Changes to a nanobody designed against ribosomal protein L9

The target was 50S ribosomal protein L9 from a Sporichthyaceae bacterium.

Target sequence: MALEASPVKLNVKAGEAGRLFGSVTEKDVALAVRQAGGPDVDRRRIALADHIKTVGTYKVKVTLHPKVIATINLEVAKA

Starting nanobody, numbered sequentially along the chain: QVQLVESGGGSVQAGGSLRLSCAASGTGPRFKAVGWFRQAPGKEREGVAALYINFGAPYYADSVKGRFTVSLDNAKNTVYLQMNSLKPEDTALYYCAAASRGVNLLSPPGKYDYWGQGTQVTVSA

Folding the sequences together gives this model.
């Protein structure tokens, strides 16, 4: 369906129990937003908590456009 | 191929309401953004309201903010524009448009790949 939604997904390197080998960065989130059909976002306007250490779904506030702020559900998944 | 078909246009007195519909049919790529543009005689086509399909984050032109609401019914593959408190200056041909790639909402019309044929809205004083 042309109007069907797709998830905002970020594939990462993770070990057993889904622990990330590194950190999720604002650059990673910006790329995931772009891949989900959003605009190129200013990385400084991504509200990324320092606590993304495991795979899972996280709420991230992103300024998609100067007048458009969205809280996205970011799916962080093992590659 | 995908087609966008608008409906719901018509004539209404100032202060009235109309609801435009845009049904997507056929096969094609999933859209990333969908919205409404309008063109009054002698003016350039301008963005009215749009949203990102994957984020549900609507954006409105300043001239319609608070009066118009864009919404999406994924199950019916349809986007709507609820227009309240209509003014004579809202008179225009309204187009449904969609982009298969990421865009800034209400970007120049040339960034949108798919267009309907338009539906006329006429608001009399």
């Amino acid at each position: 369906m042309a109007l069907e939604a797709s998830p905002v997904k970020l594939n990462v390197k993770a070990g057993e129990a889904g622990r990330l080998f590194g950190s999720v960065t604002e650059k990673d989130v910006a790329l995931a937003v772009r891949q989900a059909g959003g605009p190129d976002v200013d990385r400084r306007r991504i509200a990324l908590a320092d606590h993304i250490k495991t795979v899972g779904t996280y709420k991230v506030k992103v300024t998609l456009h100067p007048k458009v702020i969205a809280t996205i559900n970011l799916e962080v998944a093992k590659a | 191929q995908v087609q966008l078909v608008e409906s719901g246009g018509g004539s209404v007195q100032a202060g009235g309401s109309l609801r435009l519909s845009c049904a997507a049919s056929g096969t094609g790529p999933r859209f990333k953004a969908v919205g409404w543009f309008r063109q009054a005689p002698g003016k350039e086509r301008e963005g009215v309201a749009a949203l990102y399909i994957n984020f549900g984050a609507p954006y409105y032109a300043d001239s319609v903010k608070g009066r118009f609401t864009v919404s999406l019914d994924n199950a019916k593959n349809t986007v709507y524009l609820q227009m309240n408190s209509l003014k004579p200056e809202d008179t225009a041909l309204y187009y449904c448009a969609a982009a298969s790639r990421g865009v800034n909402l209400l970007s120049p019309p040339g960034k949108y790949d798919y267009w309907g044929q338009g539906t006329q809205v006429t608001v009399s004083a």

All structures and binding effects described here were predicted by computation, and none was measured in a laboratory.

The first design combined I53D, F55Y and G102F and was predicted to be harmful. In the parent sequence, the binder's CDR2 loop placed I53 against target L3 and A5, and F55 among target V8, V33, A36, G38, L64 and I72. G102 in CDR3 only grazed target G37 and G38. The design had no reliable bound model, so its new contacts were unknown, but a charge and a hydroxyl may have been poor matches for such nonpolar surroundings. The starting nanobody remained the parent sequence.

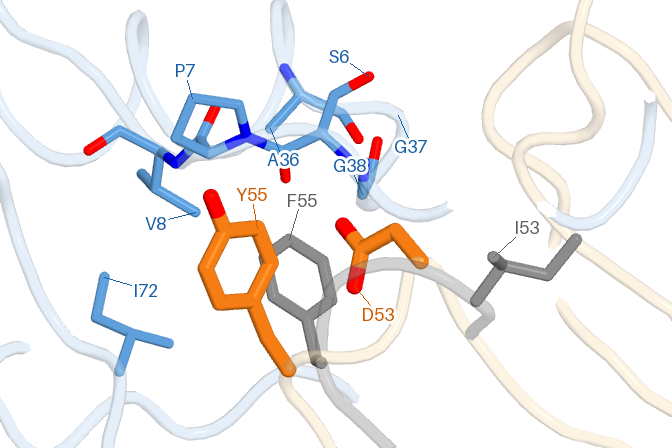
F55Y and I53D are overlaid on the parent's pose, with old side chains gray, new ones orange, and target residues including S6, V8, A36 and I72 blue. In every panel, a dashed line is a polar contact in that particular model; the description keeps to bonds found in a majority of the models.

Pairing V34T with F55L was also predicted to be harmful. Binder V34 in CDR1 had touched target L3, and threonine made that position more polar. Leucine kept position 55 hydrophobic but may have filled its pocket less fully than the ring. Without a dependable model of the complex, neither explanation could be checked.

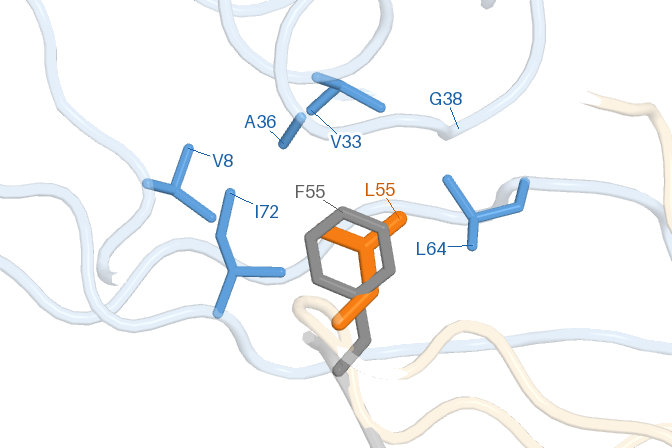
F55L is shown among target V8, V33, A36, G38, L64 and I72.

F55Y with Y59N gave a harmful prediction. The binder's Y59, in CDR2, had lain against target H65, K67 and V68, a stretch that the shorter asparagine would probably cover poorly. The design could not be placed with confidence, and the added hydroxyl at position 55 was an equally plausible cause.

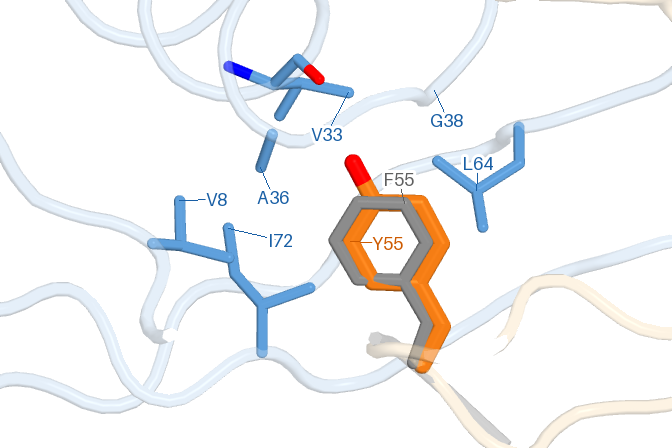
F55Y is laid onto the parent's pose beside target V8, V33, A36, L64 and I72.

Together, P29V, F31I and Y52S were predicted to be harmful. In the binder's CDR1, P29 had only brushed target A2, while F31 had contacted A2 and L3 and shared a backbone hydrogen bond with A2. Y52 in CDR2 had covered target G38, P39 and L64. No trustworthy complex emerged, although losing that ring to a small serine seemed a likely cost.

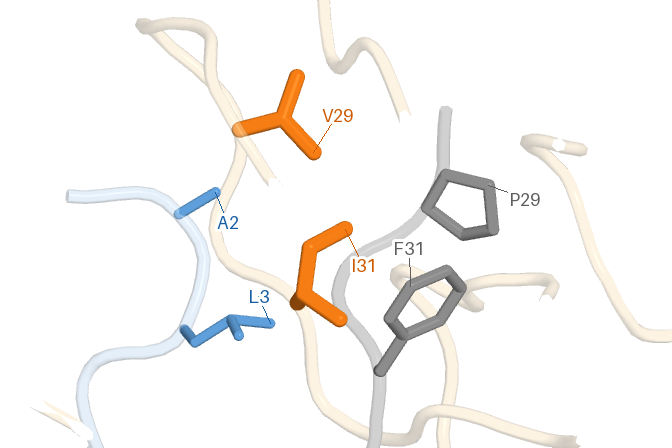
F31I and P29V appear with target A2 and L3.

The prediction for Y52F with F55L was harmful. These conservative changes removed the hydroxyl from the binder ring beside target P39 and shrank the side chain facing target V8 and I72. The binding arrangement became uncertain, suggesting that hydrophobic character alone was not enough at one or both positions.

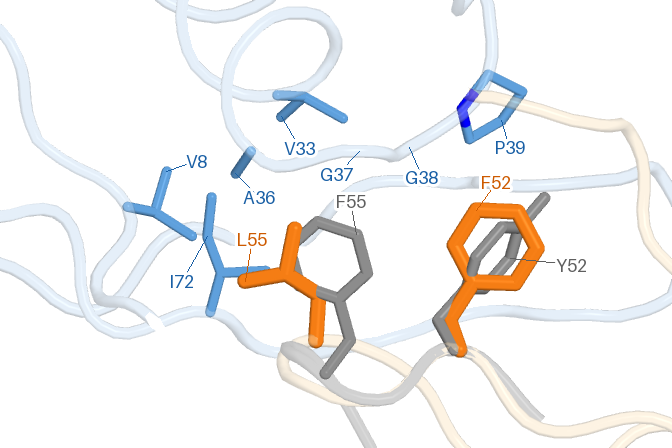
F55L and Y52F are overlaid on the parent's pose near target V8, V33, G38, P39 and I72.

A design carrying F31L and Y59H was predicted to be harmful. It exchanged the binder's flat ring near target A2 and L3 for a branched side chain, and put a smaller, more polar ring at the position facing target H65, K67 and V68. Either could have loosened the fit, but no reliable model showed how.

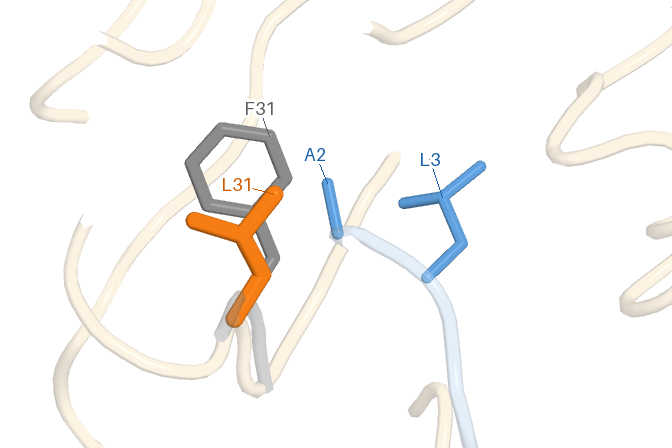
F31L is shown next to target A2 and L3.

N54G, F55V and A57W, all in CDR2, were predicted to be harmful as a set. Binder N54 had rested against target A5 and S6 and hydrogen-bonded to the backbone of S6 and A36, while binder A57 had lightly touched target L64, V68 and A70. The new contacts were unresolved. Glycine removed the amide, valine probably underfilled the pocket, and tryptophan may have lacked room.

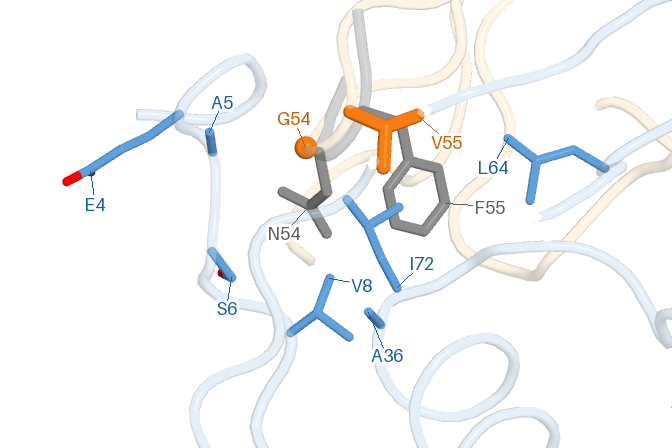
F55V and N54G are laid onto the parent's pose with target A5, S6, V8, A36, L64 and I72.

Combining F31V with V34G was predicted to be harmful. Both original binder residues had contacted target L3, and both became smaller. The complex could not be modelled confidently. Glycine at position 34 may also have destabilized the nanobody by leaving a cavity and a more flexible backbone.

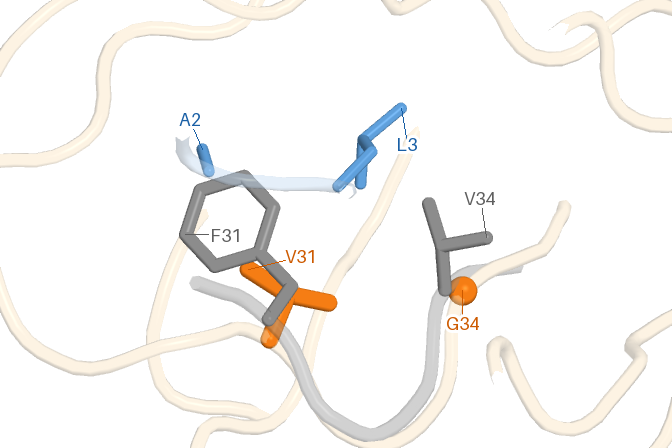
F31V and V34G are drawn with target A2 and L3.

P58L and Y59F came out as harmful in the prediction. Binder P58 had made only glancing contact with target V68, but its rigid ring may have helped position Y59, which here lost its hydroxyl. With no credible bound structure, an effect on loop shape could not be separated from the loss of that polar group.

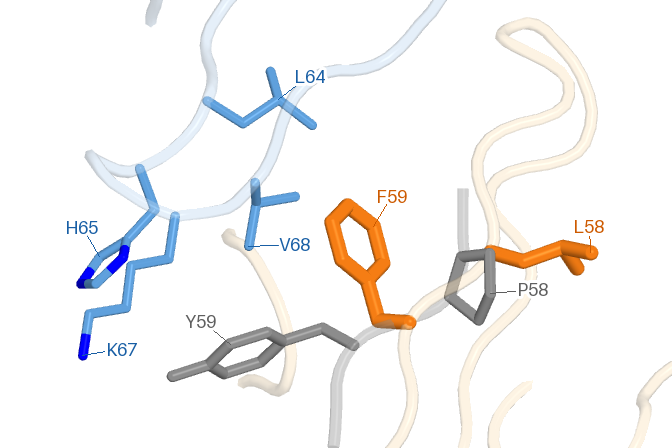
Y59F and P58L appear beside target L64, H65, K67 and V68.

The design with P29L, F31L and F55Y was predicted to be harmful. It altered the binder both beside target A2 and L3 and at the pocket lined by target V8, V33 and I72, and its placement was uncertain. Burying a hydroxyl was again a possible penalty, although the CDR1 changes could have contributed.

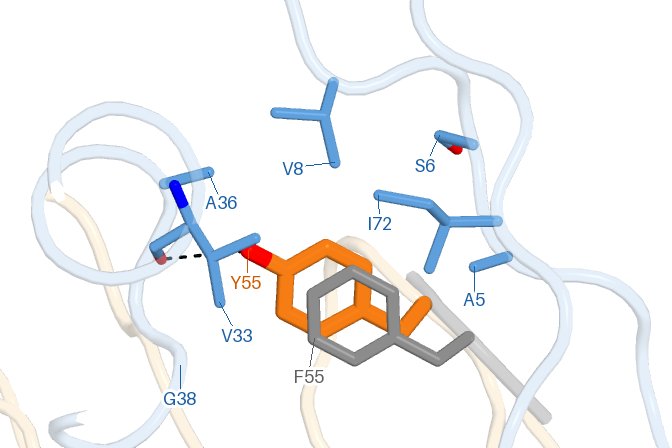
F55Y is shown with target A5, S6, V8, V33, A36, G38 and I72.

For Y52F with P58E, the predicted effect was harmful. The binder kept an aromatic ring at the position facing target G38, P39 and L64 but lost its hydroxyl, and a flexible, charged residue replaced the proline near target V68. The model was too uncertain to show which mattered.

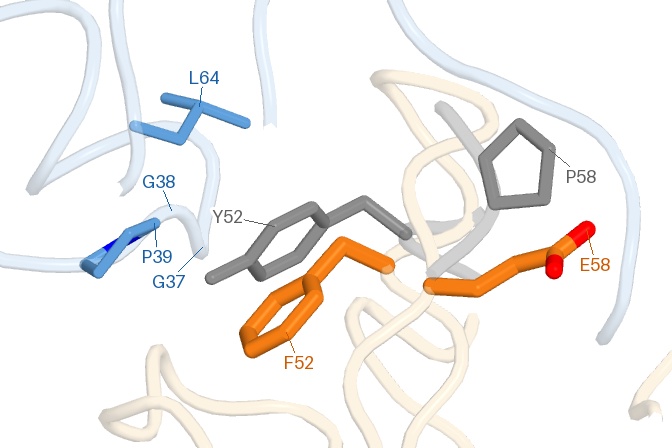
Y52F and P58E are drawn with target G37, G38, P39 and L64.

N54F with L105S was predicted to be harmful. Binder L105 in CDR3 had scarcely reached target H65, whereas N54 had made hydrogen bonds to the target backbone that a phenyl side chain could not supply. That made N54F the likelier cause, though no dependable complex confirmed it. None of the changes up to this point was kept.

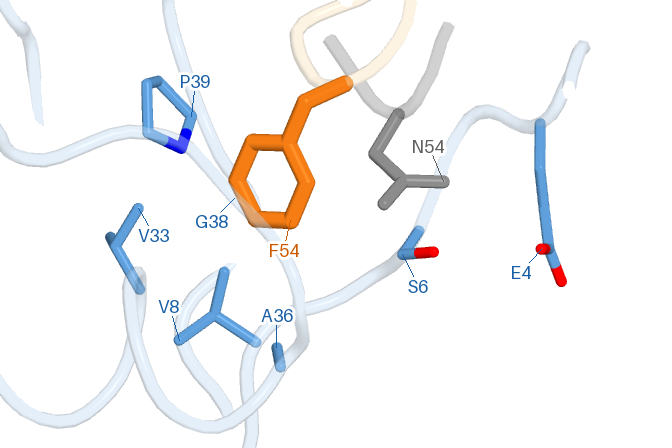
N54F appears among target E4, S6, V8, V33, A36, G38 and P39.

P58V and L106P together were predicted to be very helpful. Binder V58 only grazed target V68, as the proline had. In CDR3, L106 had made no lasting contact, but P106 settled against target H65. Elsewhere, binder N104 gained contact with target P39 and binder V79 with target L3, while binder V34 lost its contact with L3 and N74 lost its hydrogen bond to the L3 backbone. Proline restricts backbone motion and may have held CDR3 in a shape suited to this surface, although neither change was tested alone. Both entered the parent sequence.

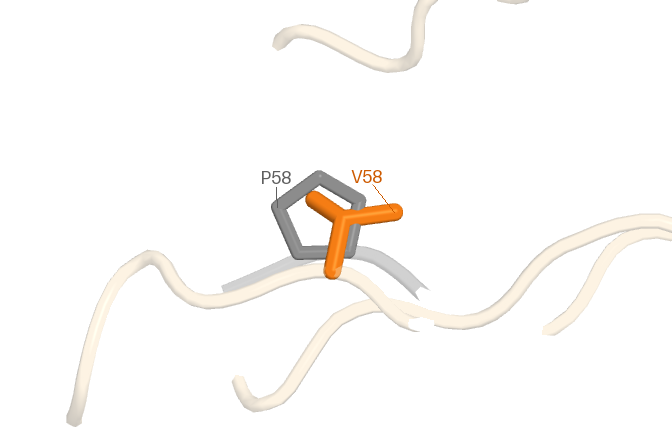
P58V is shown with no target residue near enough to draw.

On that new parent sequence, R30S with S100T was predicted to be harmful. Binder R30 in CDR1 had formed a salt bridge with target E4 and a hydrogen bond to S6. The short, neutral serine lost both and merely brushed target M1 and A2. Position 100 made no steady contact either way. Binder N54 picked up contact with target A5 and Y59 lost contact with target K67, but the missing arginine interactions offered the simplest explanation. The changes were dropped.

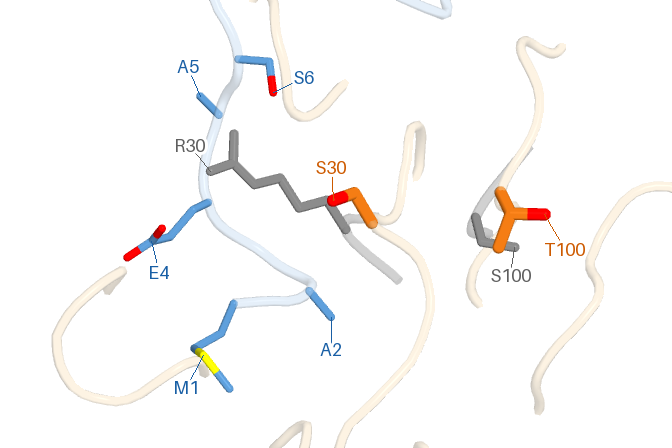
R30S and S100T are shown with target M1, A2, E4, A5 and S6.

The CDR3 changes L105N and P108N were predicted to be helpful. Neither asparagine held a steady contact with the target, and the faint touch of L105 on target H65 disappeared. Nearby, however, binder N104 gained a hydrogen bond to the backbone of target D40. Binder Y52 traded contact with target G38 for V68, and binder N54 gained contact with target A5. The benefit was probably indirect, perhaps through a loop shape that presented N104 better. Both changes were carried forward.

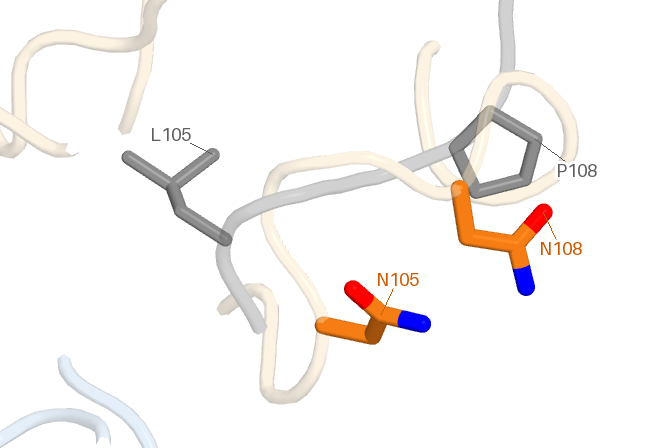
L105N and P108N appear without any target residue within drawing range.

G26A with G56N was predicted to be harmless, leaving the design about level with the parent sequence. Neither binder position, in CDR1 and CDR2 respectively, engaged the target steadily before or after, although binder F31 lost its contact with target L3. The loops apparently tolerated these side chains, but the parent sequence stayed as it was.

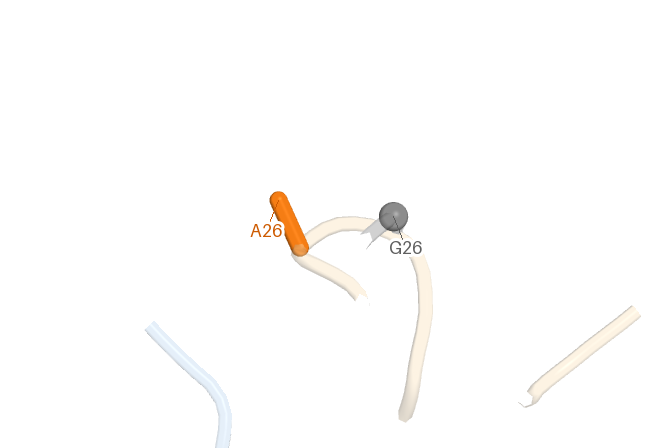
G26A is shown with no target residue close enough to include.

A harmful effect was predicted for P29L with N104L. Binder position 29 lost only its marginal contact with target A2. Binder L104 still lay against target P39, but the hydrogen bonds that asparagine had made to the side chain and backbone of target D40 were gone. Because the two residues are similar in size, this suggested that the site needed a polar group as well as packing. Neither change was retained.

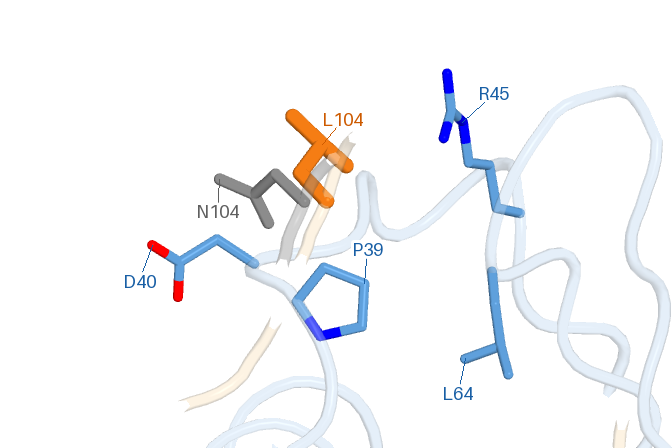
N104L is drawn beside target P39, D40, R45 and L64.

N54A and G102S were jointly predicted to be harmful. Binder A54 touched target A36 but gave up the packing against A5 and S6 and the hydrogen bonds to the backbone of S6 and A36. Binder S102 made more contact than glycine had, meeting target R34 and G37 and hydrogen-bonding to the G38 backbone. Those gains apparently did not offset the loss of the amide, and the design was set aside.

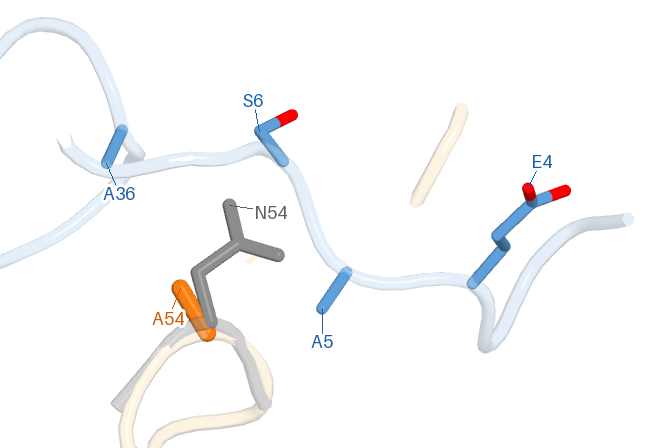
N54A appears with target E4, A5, S6 and A36.

The combination of F31V, G56N and S107L was predicted to be helpful. Binder V31 preserved the backbone hydrogen bond with target A2 and the packing against A2 and L3, so the ring was dispensable here. This cast suspicion on V34G in the earlier pairing, although the parent sequence had since changed. Positions 56 and 107 had no steady target contact before or after. Binder Y52 regained target G38 and added packing and a hydrogen bond with H65, while binder Y52 and Y59 both lost target V68 and binder D62 lost its salt bridge to target K67. These mixed shifts did not reveal which change brought the benefit. All three were kept.

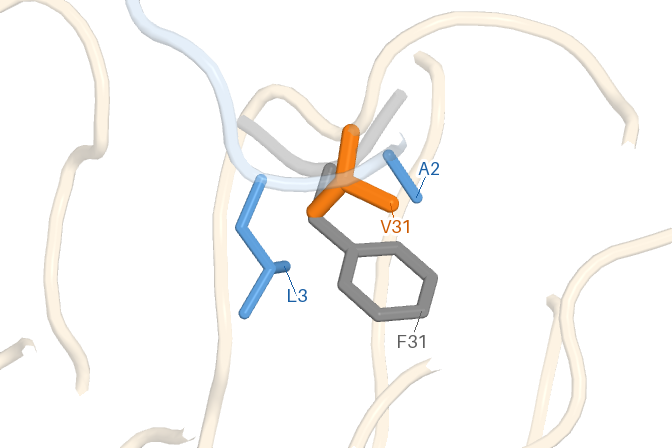
F31V is shown beside target A2 and L3.

That design was the best overall, and its predicted binding was far better than that of the starting nanobody, with a confidently modelled interface. It carried F31V, G56N, P58V, L105N, L106P, S107L and P108N.

Final sequence: QVQLVESGGGSVQAGGSLRLSCAASGTGPRVKAVGWFRQAPGKEREGVAALYINFNAVYYADSVKGRFTVSLDNAKNTVYLQMNSLKPEDTALYYCAAASRGVNNPLNPGKYDYWGQGTQVTVSA

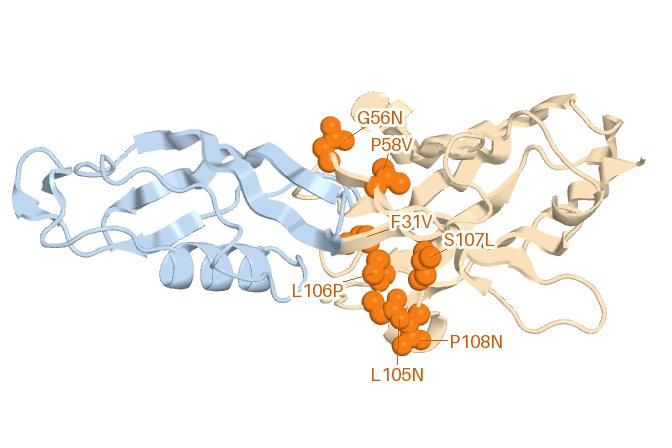
The whole final complex is shown with the target pale blue, the binder pale orange and the side chains that differ from the start as orange spheres.

The predictions favored a binder that kept the core of its CDR2 contacts. F55 filled the nonpolar pocket of target V8, V33, A36, G38, L64, A70 and I72, N54 hydrogen-bonded to the target backbone at S6 and A36, and Y52 and Y59 set aromatic rings against the surface around target H65. Every design that altered one of these four was predicted to be harmful, though always alongside other changes. At the target's N-terminus, the favored design offered a long positive side chain, R30, to target E4 and a hydrophobic residue at position 31, where valine sufficed. It also surrounded target L3 with binder A24, I53, L72 and N77.

In CDR3, the predictions favored an amide at binder position 104 facing target D40 and a proline at 106 against target H65. Every helpful design included a change within binder positions 105 to 108, where the original residues had made little or no contact. The predictions weighed against shrinking F55 or giving it a hydroxyl, placing polar side chains at the nonpolar positions beside target L3, and replacing binder R30, N54 or N104 with residues unable to keep their polar interactions.